Engineer: The target is a bacterial four-helix bundle protein, possibly one domain of a larger chain, and the binder is a nanobody, numbered sequentially.

Target: MNKEELKARTKKYALRVIKLVEALPKTTTGRTIGNQLIRSGTSIGANYRAALRARSKLEFIAKLGIVVEEADESAFWLEIIITTSEGQSEKVF

Starting binder: QVQLVESGGGLVQVGGSLRLSCVVSGSTGVVVSIGWYRQAPGKRREMVADITSKGKLTYAGSVKGRFTISRDNAKKTSYLQMNNVKPEDTGVYYCRLETVFDYWGQGTQVTVSS

Folding the sequences together gives this model.
């Protein structure tokens, strides 16, 4: 996977995260988890682009560590959404 | 387990109409959108129509004005009304449900004949 492909994929992920958060219930849980997911999910691509501006290979690798942390955090919030919504009666299709 | 079952495909004459249905079963969680995609032989799968959980409609330019997507929340069903069909509309039509995950049906064949 090249740099342009990963830039595009991280942007696509951010846009999917935004769509998902907009679809969440307007509840305390939905708002709280949604805010965390938007921040972490959109930060993946933003930090990857920052890493591409690194001045050395060592700096690039260090900045990719931040991208991985944000990706892991967004995945956690997605797991929380899945867990809290599984088994619930369908209210809206 | 989430399942999507398409129906309503078949043979239709040029200029005719056909209505596709997609029934969603299982516990989906939060739904972002439901839509229809199609794939003609030798071509990649392309979006045809989409409706978000908030009701926003999106259509491919090639079908705008001829196809209408709708949904019935009580029946957990999406419909694609295909009017004034053309030979280019021939292909396998797939229902897609967007949640945290993407779910796809097995597809239904639509064949437009002269």
């Amino acid at each position: 996977m090249n740099k342009e492909e990963l830039k595009a994929r991280t942007k696509k992920y951010a846009l999917r995260v935004i769509k998902l958060v907009e679809a969440l219930p307007k509840t305390t849980t939905g708002r709280t988890i949604g805010n965390q997911l938007i921040r972490s999910g959109t930060s993946i691509g933003a930090n990857y682009r920052a890493a591409l501006r690194a001045r050395s290979k060592l700096e690039f690798i260090a900045k990719l560590g931040i991208v991985v942390e944000e990706a892991d955090e967004s995945a956690f919030w997605l797991e929380i959404i899945i867990t809290t919504s599984e088994g619930q009666s369908e209210k809206v299709f | 387990q989430v399942q999507l079952v398409e129906s309503g495909g078949g043979l239709v004459q040029v200029g005719g109409s056909l209505r596709l249905s997609c029934v969603v079963s299982g516990s989906t969680g939060v739904v972002v959108s439901i839509g229809w995609y199609r794939q003609a032989p030798g071509k990649r799968r392309e979006m045809v129509a989409d409706i978000t959980s908030k009701g926003k409609l999106t259509y491919a330019g090639s079908v705008k004005g001829r196809f209408t997507i709708s949904r019935d929340n009580a029946k957990k069903t999406s419909y694609l009304q295909m009017n004034n069909v053309k030979p280019e509309d021939t292909g396998v039509y797939y229902c897609r449900l967007e949640t945290v995950f993407d779910y796809w049906g097995q597809g239904t064949q639509v064949t437009v004949s002269s």

Where is the site?

Analyst: It spans helical surface around target R16 to A23 and L78 to S85, plus adjoining loops, including the tail ending at F93. Every structure and binding effect here is computed, not measured. Each variant is compared with its parent, the best design so far.

Engineer: Is the K54L, D102L variant predicted to strengthen or weaken binding?

Analyst: To weaken it greatly. In the parent, CDR2's K54 hydrogen-bonds to the target's E22 backbone, and CDR3's D102 forms a salt bridge with target R16. Leucine side chains can do neither, though no reliable pose emerges to show which loss matters.

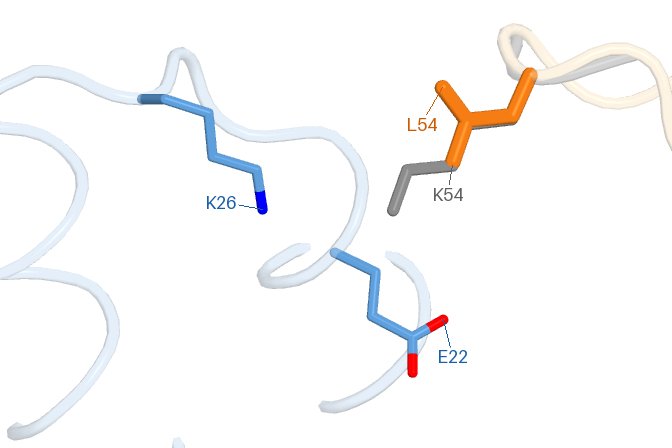
K54L overlaid on the parent's pose near target E22 and K26, with the old side chain gray, the new orange and target residues blue. The close-ups each come from a single predicted structure, whose polar contacts are dashed; the text counts only contacts that most of the models share.

Engineer: What would you anticipate from E98G with D102S?

Analyst: A steep predicted decline. CDR3's E98 pairs with target R16 and K19, so this removes two acids facing a positive patch. That plausibly hurts, but the variant's placement is uncertain.

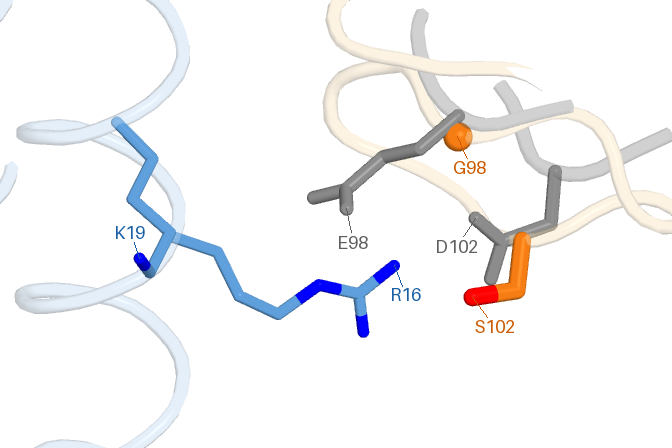
E98G and D102S beside target R16 and K19.

Engineer: How do G29R and E98Y affect affinity?

Analyst: They probably lower it sharply. CDR1's G29, which grazes target S85, becomes bulky, while position 98 again loses its charge. Without a dependable pose, either could be responsible.

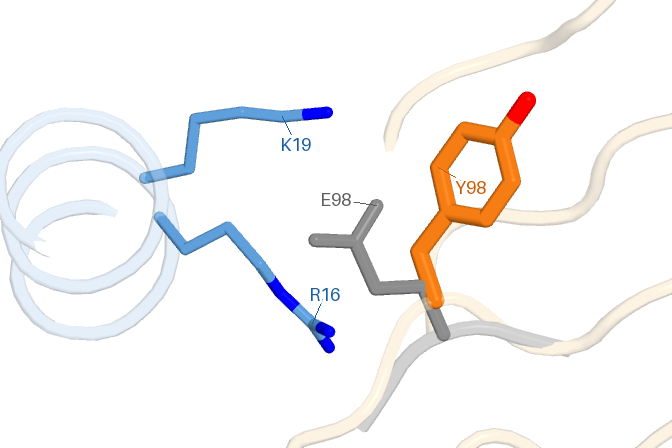
E98Y overlaid on the parent's pose near target R16 and K19.

Engineer: True or false: with T28V and L57I, the binder binds less well than the parent.

Analyst: True, as predicted. Neither T28 in CDR1 nor L57 in CDR2 touches the target steadily, and the variant has no trustworthy pose, so contacts don't explain it.

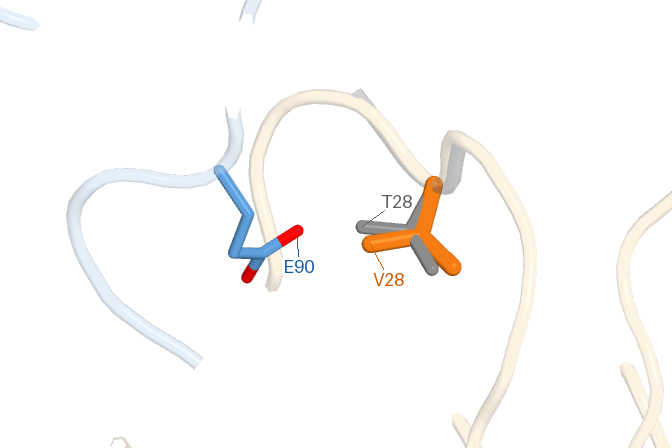
T28V overlaid on the parent's pose near target E90.

Engineer: G29V with D102F: keep or toss?

Analyst: Toss; modelled binding worsens greatly, with no settled pose. Valine may restrict a CDR1 backbone that glycine leaves flexible, and phenylalanine cannot form the salt bridge to target R16.

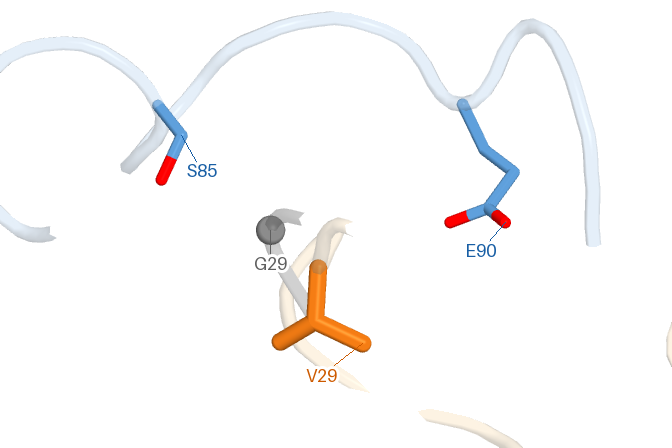
G29V overlaid on the parent's pose near target S85 and E90.

Engineer: I need a binder at least as good as the parent. Does S27R with T28S clear that bar?

Analyst: No, it is predicted to fall short. CDR1's S27 only brushes target E86. Arginine might pair with that acid, but no convincing pose supports this, and the cause of the decline is unclear.

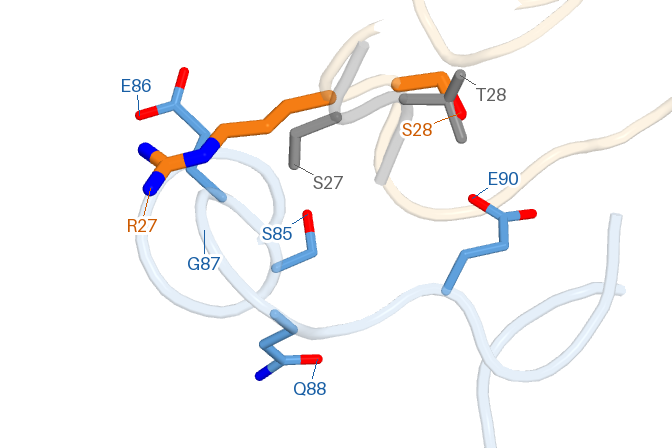
S27R and T28S overlaid on the parent's pose near target S85 to Q88 and E90.

Engineer: Do K54R and D102Y strengthen or weaken binding?

Analyst: They are predicted to strengthen it, and this becomes the parent. R54 keeps the bond to the target's E22 backbone, still near the like-charged K26. Y102 replaces the salt bridge by packing against and hydrogen-bonding to target R16, whose flat charged group suits an aromatic ring. Binder T99 loses its backbone bond to R16. Neither change can be credited alone.

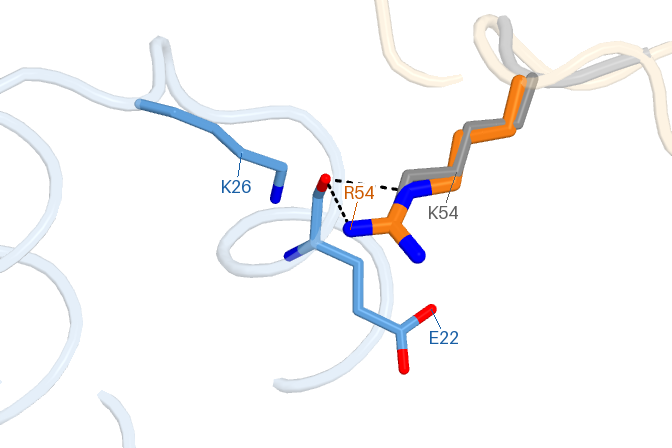
K54R beside target E22 and K26.

Engineer: What would you expect from T28S with F101H?

Analyst: A predicted decline. CDR3's F101 rests on target I82, which the smaller, more polar histidine hardly reaches. Position 28 also loses a faint contact with target E90. Poorer hydrophobic packing is a plausible cause.

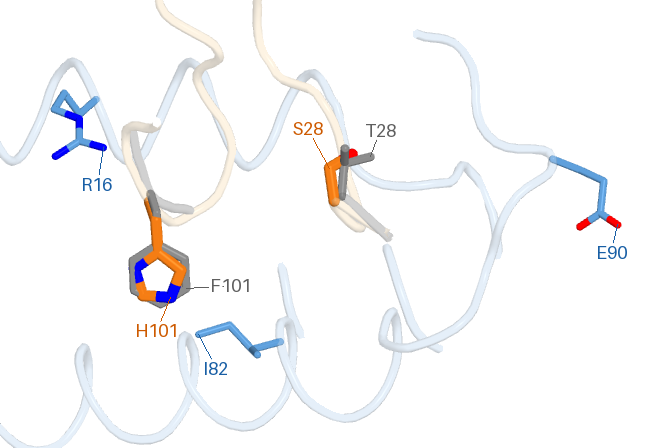
F101H and T28S with target R16, I82 and E90.

Engineer: What do V100L and F101W do to affinity?

Analyst: They probably lower it. CDR3's V100 nestles against target L20, L78 and I82. Leucine keeps L20 but trades the others for R16 and V17, while tryptophan leaves I82. The larger pair seems to fit this patch poorly, despite new contacts elsewhere.

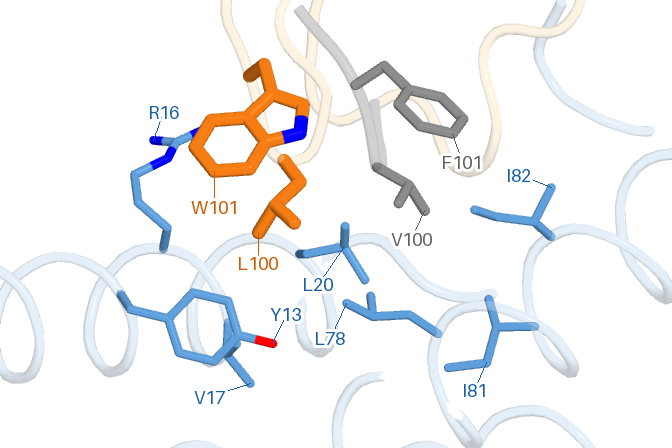
V100L and F101W among target residues including L20, L78 and I82.

Engineer: True or false: V30L with K56R binds less well than the parent.

Analyst: False; it is predicted to bind better, and both carry forward. In CDR1, L30 keeps target A23 and L24, extends to L20, and gains a backbone hydrogen bond to S85. In CDR2, K56 had no steady contact, whereas R56 forms a salt bridge with target E22. Binder S33 and D50 also engage target K19. Fuller packing and charge pairing may both contribute.

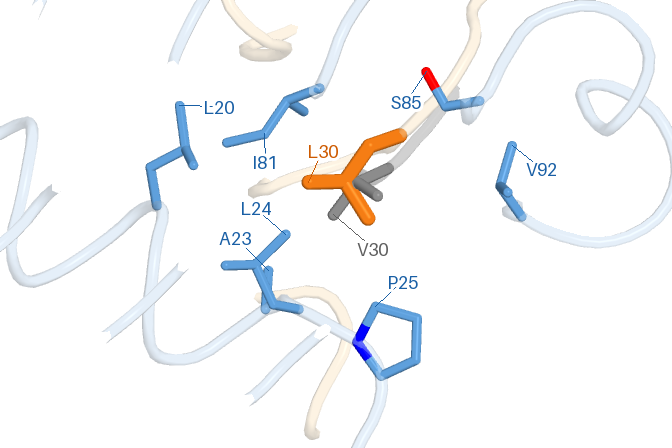
V30L among target residues including L20, A23, L24 and S85.

Engineer: Keep or toss L30I with F101V?

Analyst: Toss; computed binding drops sharply. Isoleucine, branching closer to the backbone, retains only target A23. V101 loses target I82, and binder V100 loses L78. Both hydrophobic contact areas shrink, suggesting that shape matters as well as greasiness.

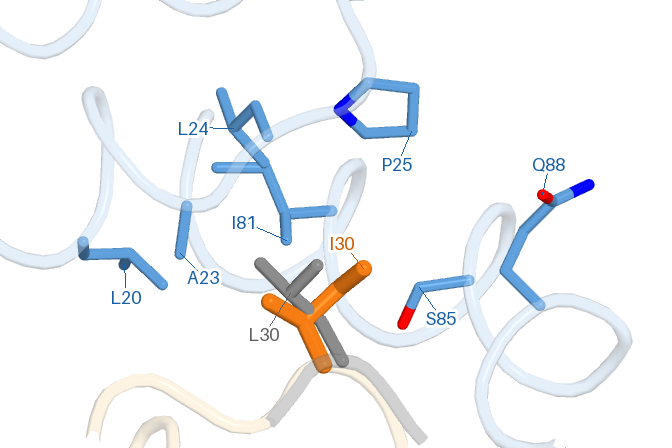
L30I among target residues including L20, A23 and L24.

Engineer: Does R54K with Y102D at least match the parent?

Analyst: No, predicted binding falls short. D102 regains the salt bridge to target R16 in place of ring packing, while K54 lies against A23 and loses the E22 backbone bond. This reversal supports the arginine and tyrosine pair without separating their effects.

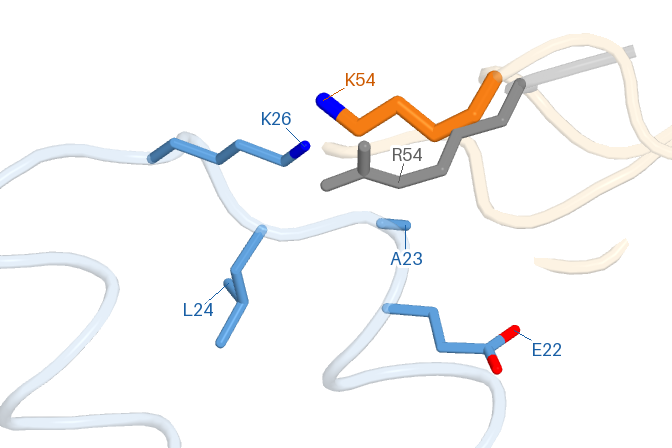
R54K beside target E22, A23, L24 and K26.

Engineer: Stronger or weaker binding with S27Y and S33A?

Analyst: Predicted stronger, making this the parent. Neither CDR1 change adds a direct contact: position 27 stops grazing target G87 and S89, and alanine gives up serine's hydrogen bond to K19. However, binder T28 now makes backbone-to-backbone hydrogen bonds with target G87, Q88 and S89. The gain may come indirectly, through the loop's shape.

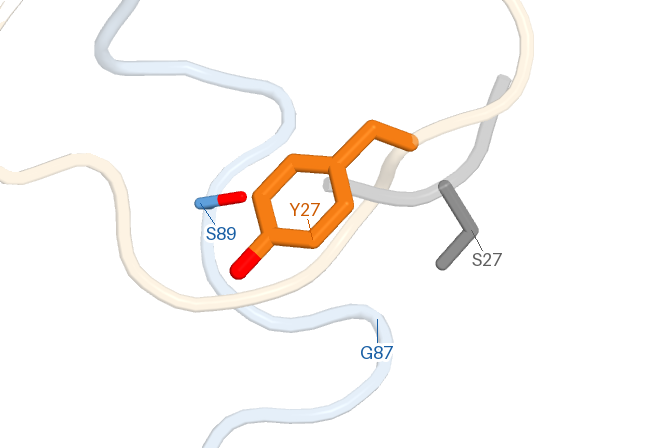
S27Y near target G87 and S89.

Engineer: What do you anticipate from G29R with L30V?

Analyst: A large predicted decline. G29's backbone bonded to target S89; arginine instead leans on S85. V30 keeps the hydrophobic contacts but loses the backbone bond to S85, and T28's backbone pairing disappears. Every variant replacing G29 fares badly, suggesting glycine suits this loop, though it never changes alone.

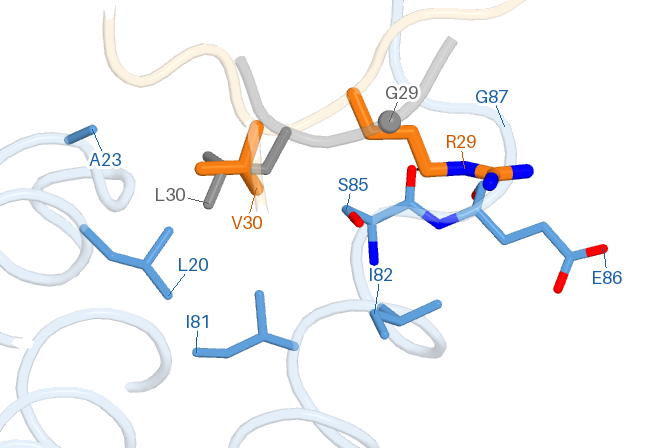
L30V and G29R among target residues including L20, A23 and S85.

Engineer: How does affinity respond to L30Y with V31K?

Analyst: It probably falls a long way. Tyrosine may crowd L30's niche, and lysine puts charge where CDR1's V31 meets target F93. With no credible pose, both explanations are tentative.

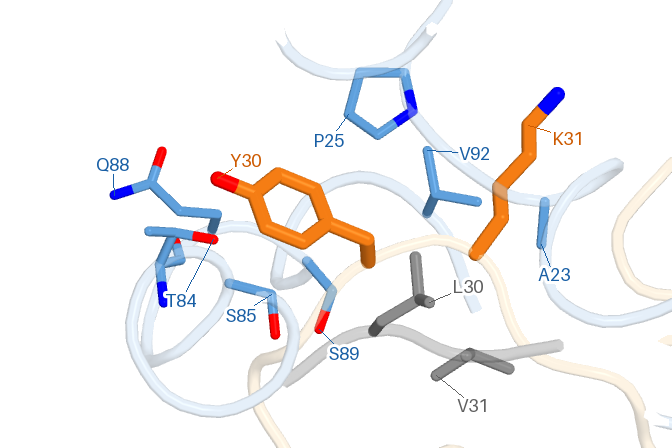
L30Y and V31K overlaid on the parent's pose near target residues including A23, S85 and V92.

Engineer: True or false: S53I with F101Q binds less well than the parent.

Analyst: True, much less well in the prediction. In CDR2, isoleucine turns serine's light touch on target A23 and V92 into packing. But glutamine abandons target I82, and binder T28 loses its backbone pairing with S89. Losing I82 packing is common to every F101 replacement, making it a likely contributor.

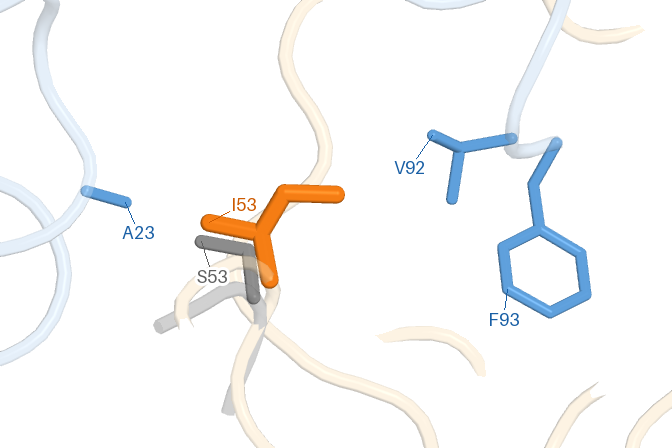
S53I beside target A23, V92 and F93.

Engineer: Which design is best overall?

Analyst: The one carrying S27Y, V30L, S33A, K54R, K56R and D102Y. It is predicted to bind far better than the start, with a confidently modelled interface.

Its sequence: QVQLVESGGGLVQVGGSLRLSCVVSGYTGLVVAIGWYRQAPGKRREMVADITSRGRLTYAGSVKGRFTISRDNAKKTSYLQMNNVKPEDTGVYYCRLETVFYYWGQGTQVTVSS

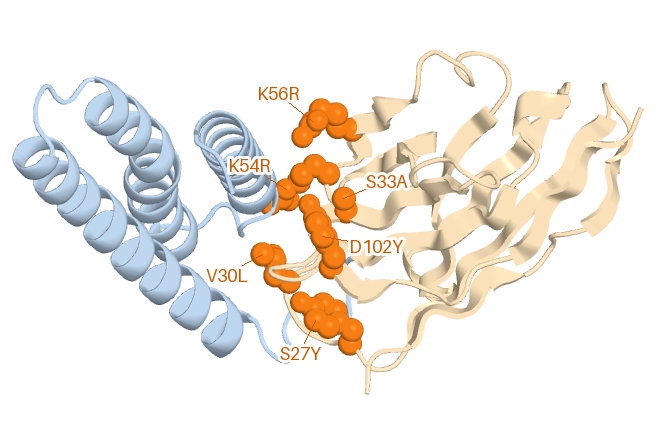
The final complex, with the target pale blue, the binder pale orange and changed side chains as orange spheres.

Engineer: So what does this target want?

Analyst: The predictions favor well-fitted hydrophobic side chains: binder L30 against target L20, A23 and L24, V100 against L20, L78 and I82, and F101 on I82. Target F93 sits against binder V24, V31, I34, R71, N73 and K76, of which only V31 is varied here.

Around that core, they favor acids at binder 50 and 98 for target K19, arginines at 54 and 56 for E22's backbone and side chain, and tyrosine at 102 against R16. CDR1 does best with Y27, G29 and A33, with T28's backbone pairing along the target's tail.

They argue against replacing G29 or F101, removing E98's charge, enlarging V100, or putting isoleucine or tyrosine at 30. Because changes always come in pairs, each single-position preference remains an inference.